# Designing an antibody against a halobacterial output domain

Acidic side chains are awkward to cover. Aspartate and glutamate are comfortable in water, and burying them has a cost. The site considered here, on a Halobacterial output domain-containing protein from Natrialbaceae, mixes many of them with small residues such as alanine and threonine, spread over helices, strands and loops.

The target sequence is: MTNTDPRSPAERMDSFAAEVDTLDGAAATSHDREVSVTVVEKESNLSVDLRSVFETATRYGMVAFDGDAASNKAELHFKPADVVFDGDYDV

The starting antibody Fv is: VH: QVQLVQSGAEVKKPGSSVKVSCKASGGSFNYHTISWVRQAPGQGLEYLGYIFPNIDKTNYNEKFKGRVTITADKSTSTAYMELSSLRSEDTAVYYCARAGSYRESGSGPFDVWGQGTMVTVSS VL: DVVMTQSPLSLPVTLGQPASISCRSSQSVDKSLGYTDLNWFQQRPGQSPRRLIYKISNRDSGVPDRFSGSGSGTDFTLKISRVEAEDVGVYYCMQGDFKRFTFGQGTKLEIK

Co-folded model of the target and the binder:
Amino acid sequence: MTNTDPRSPAERMDSFAAEVDTLDGAAATSHDREVSVTVVEKESNLSVDLRSVFETATRYGMVAFDGDAASNKAELHFKPADVVFDGDYDV
Amino acid sequence: QVQLVQSGAEVKKPGSSVKVSCKASGGSFNYHTISWVRQAPGQGLEYLGYIFPNIDKTNYNEKFKGRVTITADKSTSTAYMELSSLRSEDTAVYYCARAGSYRESGSGPFDVWGQGTMVTVSS
Amino acid sequence: DVVMTQSPLSLPVTLGQPASISCRSSQSVDKSLGYTDLNWFQQRPGQSPRRLIYKISNRDSGVPDRFSGSGSGTDFTLKISRVEAEDVGVYYCMQGDFKRFTFGQGTKLEIK
């Protein structure tokens, strides 16, 4: 995905969290360097709900860097794609 | 400071429609849900629905689905609520309210409210 | 839908005394997405509602610390440690689980 969003990483994180929070079975919280997302299986299976979250992440230039999943719940951590991870060089 | 300013009071006949506006200033509009809540005279608060303006995504209370339409105009930072097929029991003050920041502090629904719009339905 | 039931519906209080408002839900609110979206609003006479408490116990900016929220599961409480004249109004609890917002009936607080 190309990053066509002109806003700051912080603003993109807040906006991403706001849109994820409109998805059925999902909630998000924006922090200083990441967005935490919880998805709970409710009216559709978990894979369908997760697809919606990842499609949203693409539109905001966000990438998952950590997560945990169970049979009916996922907890995911997203950051702006243009933020350097610990241990990465030059990116 | 974020402020929500609503259109003025309206008097309507049964069977007609009303459209109330809610203009946001002092903050971002596109990325905050705008919700509508009503209060009949001497009664409590009742949720109608919301819009997320960036993608025009709406959510409606099932009680009002089919009669309520919520829209947004991003160019004017204004949300609208239209209620059709009005009845006398729709007489109420109609409020718009905005979700707060999605940061851990100050998050959650309805942290900023408009001043309210009285809609009176009488024959 | 989750039904929110407040008690008492009318609460006359002597100035300076504590007040407590109960809010009970028809089903657990705790099963929402990693937090409980239980909120309290104050509506002073002739004014729009104002949020006081979000996520059970977090006070909004500018809300005096004499207001506190607590509870879990189906039972939630708003407490005012020392009622002041400006606290007159109607108090509403609201749950927001999965954006299906429902309000309690309101509790009218009056100075007797």

All structures here are generated by a model, and all effects on binding are predicted from them rather than measured. The prefixes H: and L: mark the antibody's heavy and light chains, and target residues have no prefix. Numbering runs sequentially along each chain, without an antibody scheme. Each variant is made from, and compared with, the best design so far, called the baseline.

Variant 1. The changes are Y to D at position H:31, Y to L at H:102, E to Y at H:104 and Y to M at L:35. H:Y31 touches R7, S15 and Y60, H:Y102 rests on A17, A18 and D21, H:E104 grazes T29 through H31, and L:Y35 meets A27. Predicted affinity falls. The model cannot place this variant reliably, though removing three contacting rings plausibly costs packing.

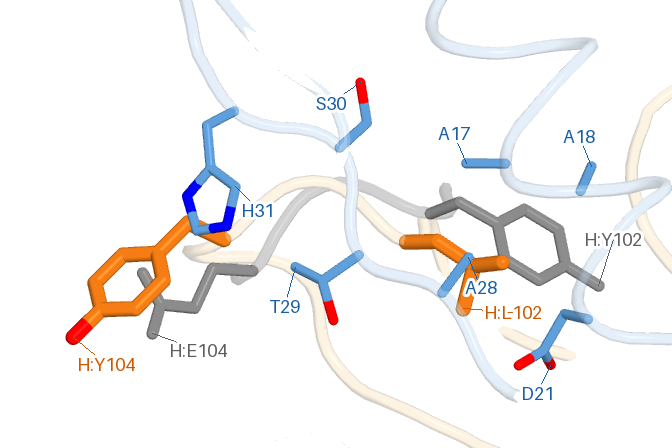
Y to L at H:102 and E to Y at H:104, with old side chains in gray, new ones in orange, and target residues including A18, D21 and S30 in blue. These views use one predicted model apiece and draw its polar contacts as dashes; the description keeps to bonds found in a majority of the models.

Variant 2. F to N at position H:52 comes with K to E at H:57. The phenylalanine lies across A18, E19 and T22, while the lysine hydrogen-bonds to the T22 backbone. By the model, this variant is far less likely to bind. No dependable pose emerges. Losing the ring and adding an acid near E19 could both contribute.

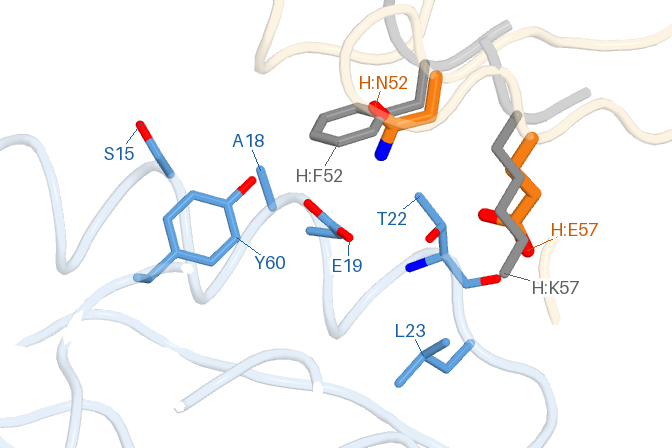
F to N at H:52 and K to E at H:57, laid onto the earlier pose beside A18, E19 and T22.

Variant 3. This combines I to R at position H:55, S to F at L:32, D to L at L:97 and K to N at L:99. H:I55 touches E19 and L:K99 forms a salt bridge with D21; the other two lack steady contacts. Predicted affinity drops sharply. Asparagine cannot keep that salt bridge, but with an uncertain pose the cause stays open.

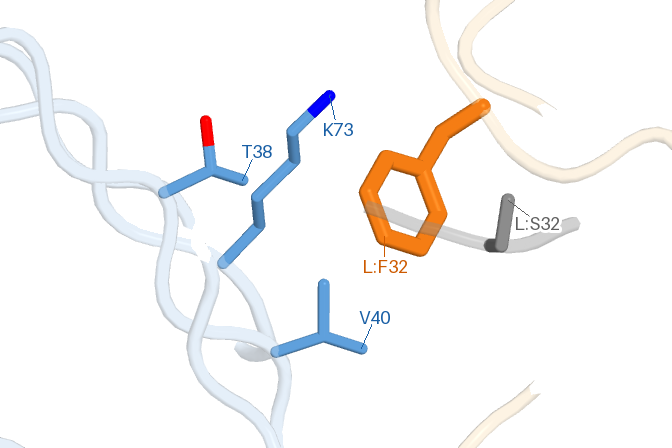
S to F at L:32, laid onto the earlier pose near T38, V40 and K73.

Variant 4. The only change is Y to F at position H:102. This tyrosine sits against A17, A18 and D21, and its backbone hydrogen-bonds to that of S30. The model finds binding much less likely and settles on no convincing pose. Only a hydroxyl is removed, suggesting that a polar tip matters, although the baseline's contacts do not explain why.

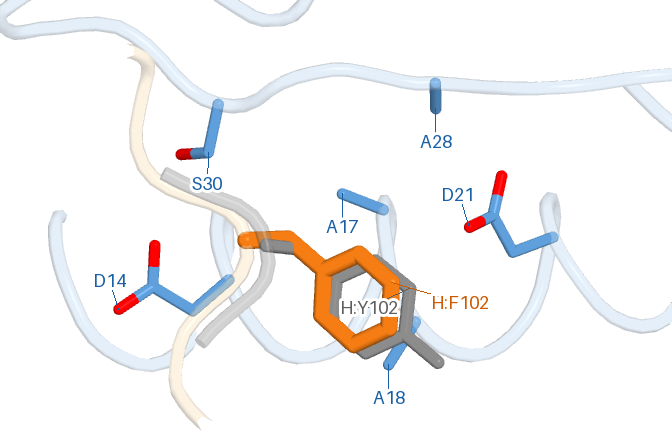
Y to F at H:102, with A17, A18, D21 and S30.

Variant 5. R to I at position H:103 is paired with Y to N at L:35. The arginine makes a salt bridge with D14, and the tyrosine leans on A27. Predicted affinity falls steeply, leaving the starting design as the baseline. The pose is unresolved, and either the lost charge pair or the lost ring could be responsible.

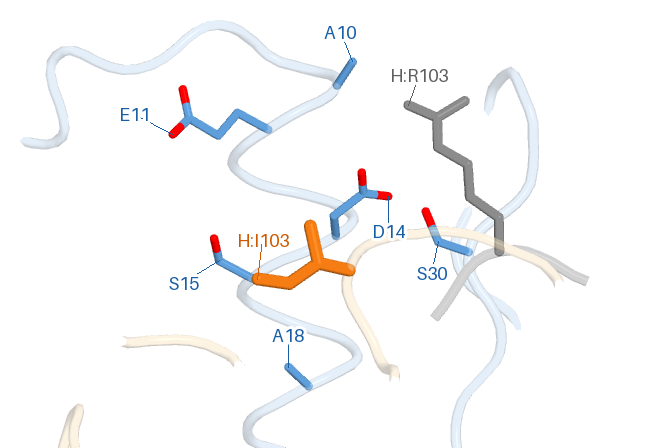
R to I at H:103, laid onto the earlier pose near E11, D14 and S15.

Variant 6. Here the change is K to R at position H:57, where lysine touches T22 and hydrogen-bonds to its backbone. Predicted affinity rises, and this becomes the baseline. Arginine also touches and hydrogen-bonds to T22, though it sits near the like-charged R59, and H:Y31 loses its bond to R7. Its broader hydrogen-bonding group may suit the spot, but the contacts offer no clear explanation.

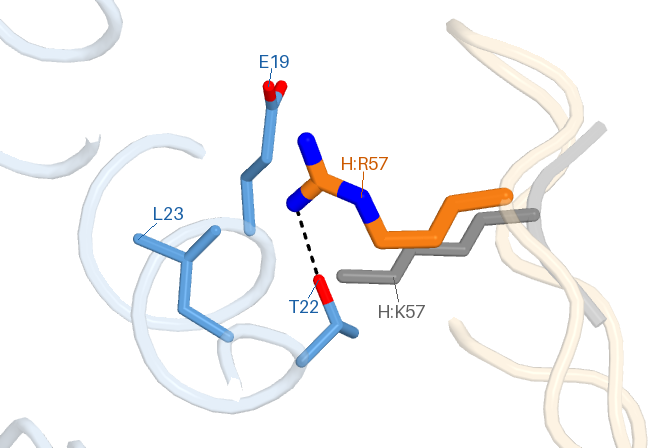
K to R at H:57, beside E19, T22 and L23.

Variant 7. I to V at position H:55 accompanies S to Q at H:107. The isoleucine rests on E19, and the serine has no steady partner. The result is more likely to bind, by the model, so both changes carry forward. Valine still meets E19, glutamine finds no regular contact, and H:N54 gains hydrogen bonds to E19 and Y60. A smaller neighbor may let H:N54 settle, though neither change is tested alone.

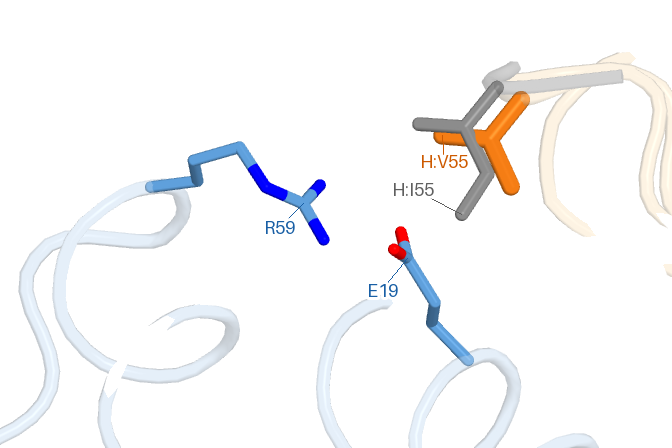
I to V at H:55, with E19 and R59.

Variant 8. The changes are Y to I at position H:31 and S to I at L:32. In this baseline, the tyrosine hydrogen-bonds to D5 and lies against P6, S15 and Y60, while the serine brushes T38 and V40. There is a large fall in predicted affinity. H:I31 keeps only S15, and L:I32 reaches T38 as L:L33 loses A26 and V40. Reduced packing probably outweighs the salt bridges gained elsewhere.

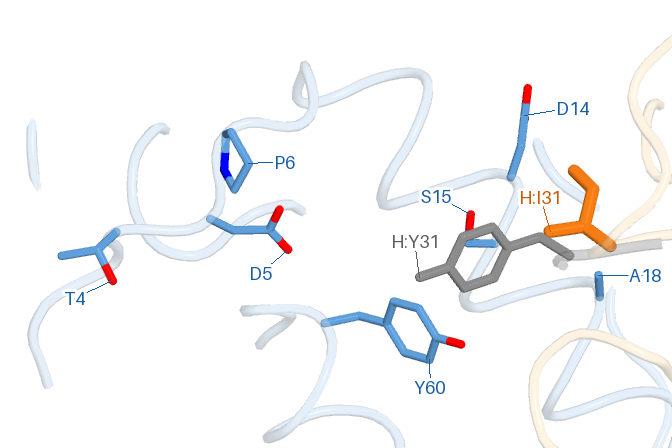
Y to I at H:31, among D5, P6, S15 and Y60.

Variant 9. This brings N to S at position H:30, Y to W at H:31, F to T at H:52 and S to H at H:101. H:N30 grazes N3, H:Y31 contacts D5, P6, S15 and Y60, H:F52 covers A18, E19 and T22, and H:S101 meets A17 and A18. Binding becomes far less likely, by the model. Without a trustworthy pose, crowding by the larger rings and loss of the H:F52 packing remain guesses.

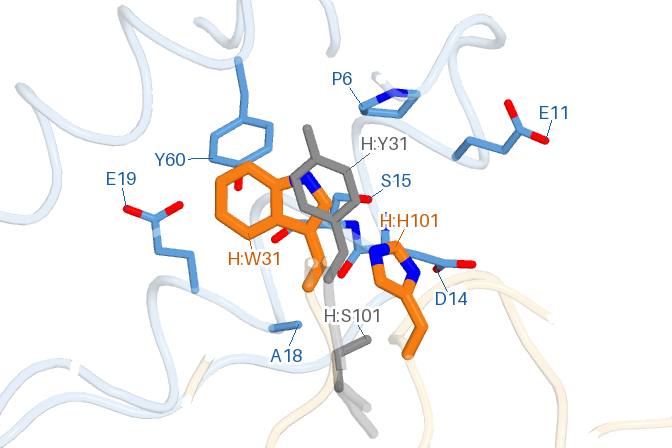
Y to W at H:31 and S to H at H:101, laid onto the earlier pose near D14, S15, A18 and Y60.

Variant 10. S to T at position H:28 joins V to S at H:55, S to F at L:32 and K to Q at L:99. H:S28 skims N3, L:S32 skims T38 and V40, H:V55 touches E19, and L:K99 pairs with D21. Predicted affinity falls a long way. In a shifted pose, L:F32 meets T38, but H:S55 hardly reaches E19 and L:Q99 touches D21 without a salt bridge. Hydrogen bonds to E19 and T22 also disappear, suggesting a poorer fit along that helix.

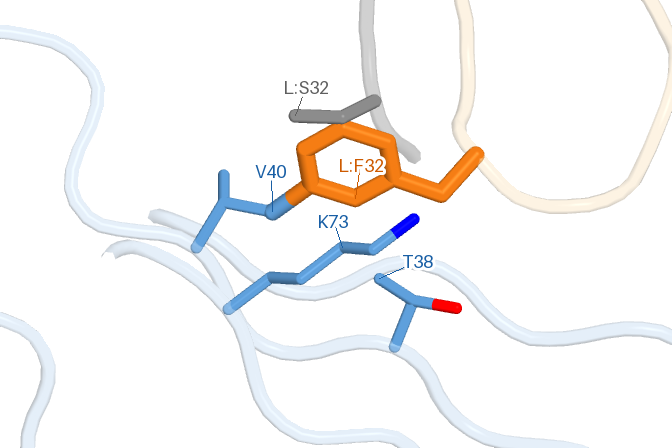
S to F at L:32, with T38, V40 and K73.

Variant 11. The changes are A to R at position H:99, R to S at H:103, G to D at L:34 and G to R at L:96. H:R103 holds a salt bridge with D14, L:G34 just reaches T38, and the others have no steady contact. Predicted affinity rises, and all four enter the baseline. The pose shifts: H:R99 forms a salt bridge with D21, H:S103 hydrogen-bonds to D14, and L:D34 nestles against the strands, bonding to T29, S36 and T38. L:R96 only grazes D21 and A27. Elsewhere, H:R57 pairs with E19, while H:N54 loses its hydrogen bonds and H:Y102 its backbone bond to S30. Matching arginines to acids and aspartate to hydroxyls plausibly helps, but no single change can claim the gain.

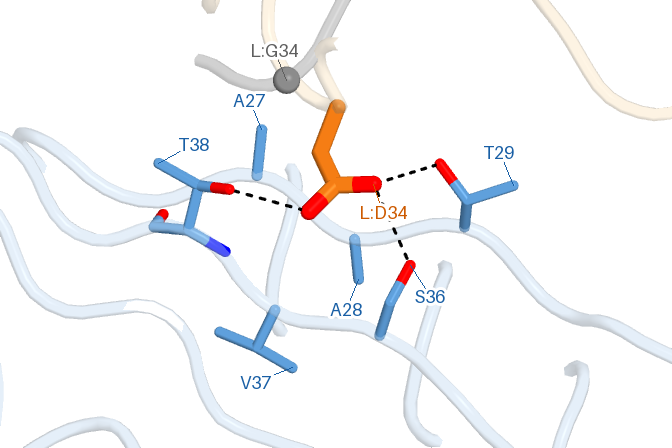
G to D at L:34, with A27, A28, T29, S36, V37 and T38.

Variant 12. F to I at position L:98 replaces a ring lying over G25, A26, A27 and V40. The model rates this variant less likely to bind. Isoleucine makes no steady contact, so being hydrophobic seems insufficient here. This patch of small residues probably needs the ring's reach and breadth.

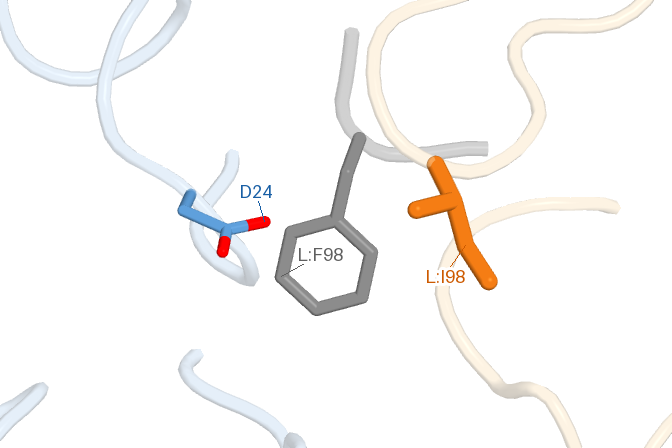
F to I at L:98 near D24, with the old binder laid onto the new pose.

Variant 13. Four positions return to their starting residues: R to K at position H:57, R to A at H:99, Q to S at H:107 and D to G at L:34. The arginines pair with E19 and D21, H:Q107 now touches T29 and S30, and L:D34 bonds to T29, S36 and T38. Predicted affinity falls heavily. The pose moves, and while H:K57 still touches T22 and H:S107 bonds to the S30 backbone, H:A99 and L:G34 have no steady partners. The missing salt bridges and strand contacts are the likely causes.

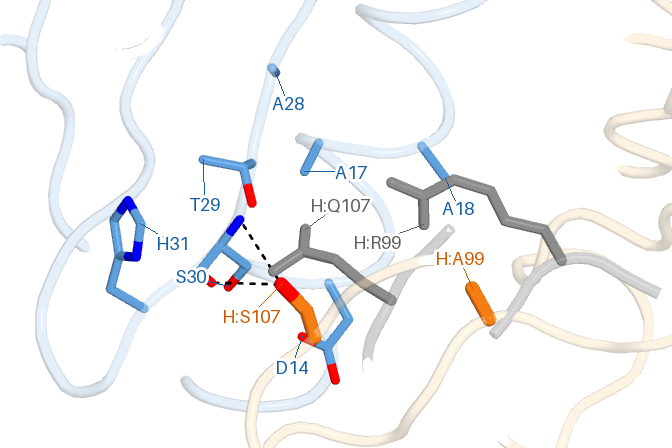
Q to S at H:107 and R to A at H:99, with A17, A18, T29 and S30.

Variant 14. G to I at position H:26 comes with N to I at H:54. The glycine has no regular target contact, and the asparagine now only brushes E19, R59 and Y60. By the model, binding is much less likely. H:I26 stays unengaged, H:I54 grazes E19 and Y60, and H:Y102 loses a hydrogen bond to D32. These small differences do not readily explain so large an effect.

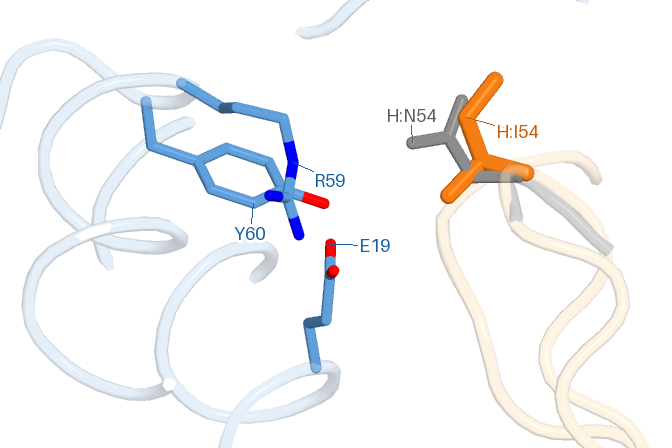
N to I at H:54, beside E19, R59 and Y60.

Variant 15. This pairs Q to Y at position H:107 with F to H at L:98. The glutamine rests on T29 and S30 and bonds to the S30 backbone, while the phenylalanine covers G25 through A27 and V40. Predicted affinity drops greatly. H:Y107 only skims T29, and L:H98 only skims G25. Both losses may count, with the smaller, more polar histidine apparently a poor substitute on a nonpolar patch.

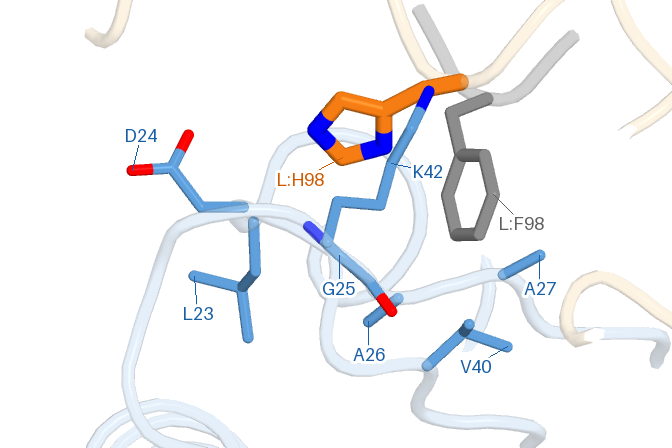
F to H at L:98, with G25, A26, A27 and V40.

Variant 16. The change is Y to K at position H:102. In the current pose, tyrosine lies along S30, H31 and D32, hydrogen-bonding to D32 and, through its backbone, to D14. Predicted affinity is about unchanged, and the baseline keeps tyrosine. Lysine follows the same stretch and forms a salt bridge with D32. A long side chain with a polar end may therefore serve as well as the ring.

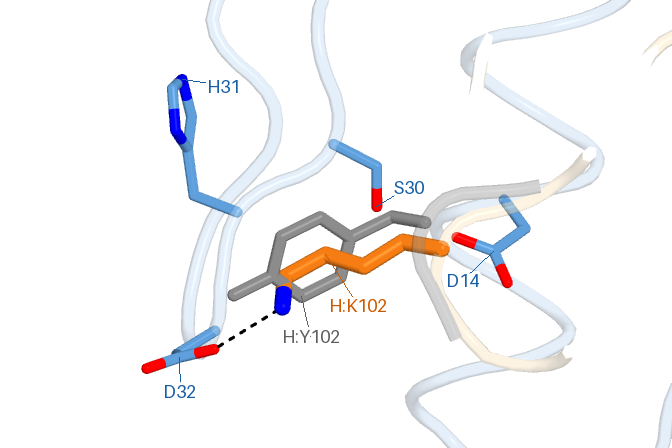
Y to K at H:102, with D14, S30, H31 and D32.

The best design overall is variant 11, with a confidently modelled interface and a predicted affinity far above that of the start. It carries H:V55, H:R57, H:R99, H:S103, H:Q107, L:D34 and L:R96.

Its sequence is: VH: QVQLVQSGAEVKKPGSSVKVSCKASGGSFNYHTISWVRQAPGQGLEYLGYIFPNVDRTNYNEKFKGRVTITADKSTSTAYMELSSLRSEDTAVYYCARRGSYSESGQGPFDVWGQGTMVTVSS VL: DVVMTQSPLSLPVTLGQPASISCRSSQSVDKSLDYTDLNWFQQRPGQSPRRLIYKISNRDSGVPDRFSGSGSGTDFTLKISRVEAEDVGVYYCMQRDFKRFTFGQGTKLEIK

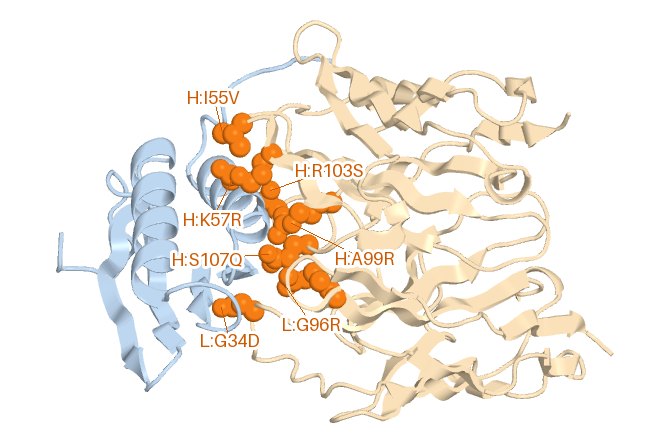
The whole final complex, with the target in pale blue, the binder in pale orange, and side chains that differ from the start as orange spheres.

For this target, the predictions favor giving the helix's acids polar partners: arginine at H:57 for E19 and T22, arginine at H:99 for D21, and a hydrogen-bond donor such as serine at H:103 for D14. Acidic as the target is, its hydroxyl-rich strands accommodate aspartate at L:34, and glutamine at H:107 reaches the S30 backbone. Of these choices, only arginine at H:57 is supported by a single change.

The predictions also favor broad rings where the interface depends on packing, most clearly phenylalanine at L:98 and, from combined changes, tyrosine at H:31 and phenylalanine at H:52. H:102 appears to need length and a polar tip, from either tyrosine or lysine. Valine at H:55 and lysine at L:99, which finally pairs with D24, are worth keeping. By the model, the things to avoid are a purely nonpolar side chain at H:102, smaller replacements for the packing rings, and combinations that strip away the salt bridges and strand hydrogen bonds.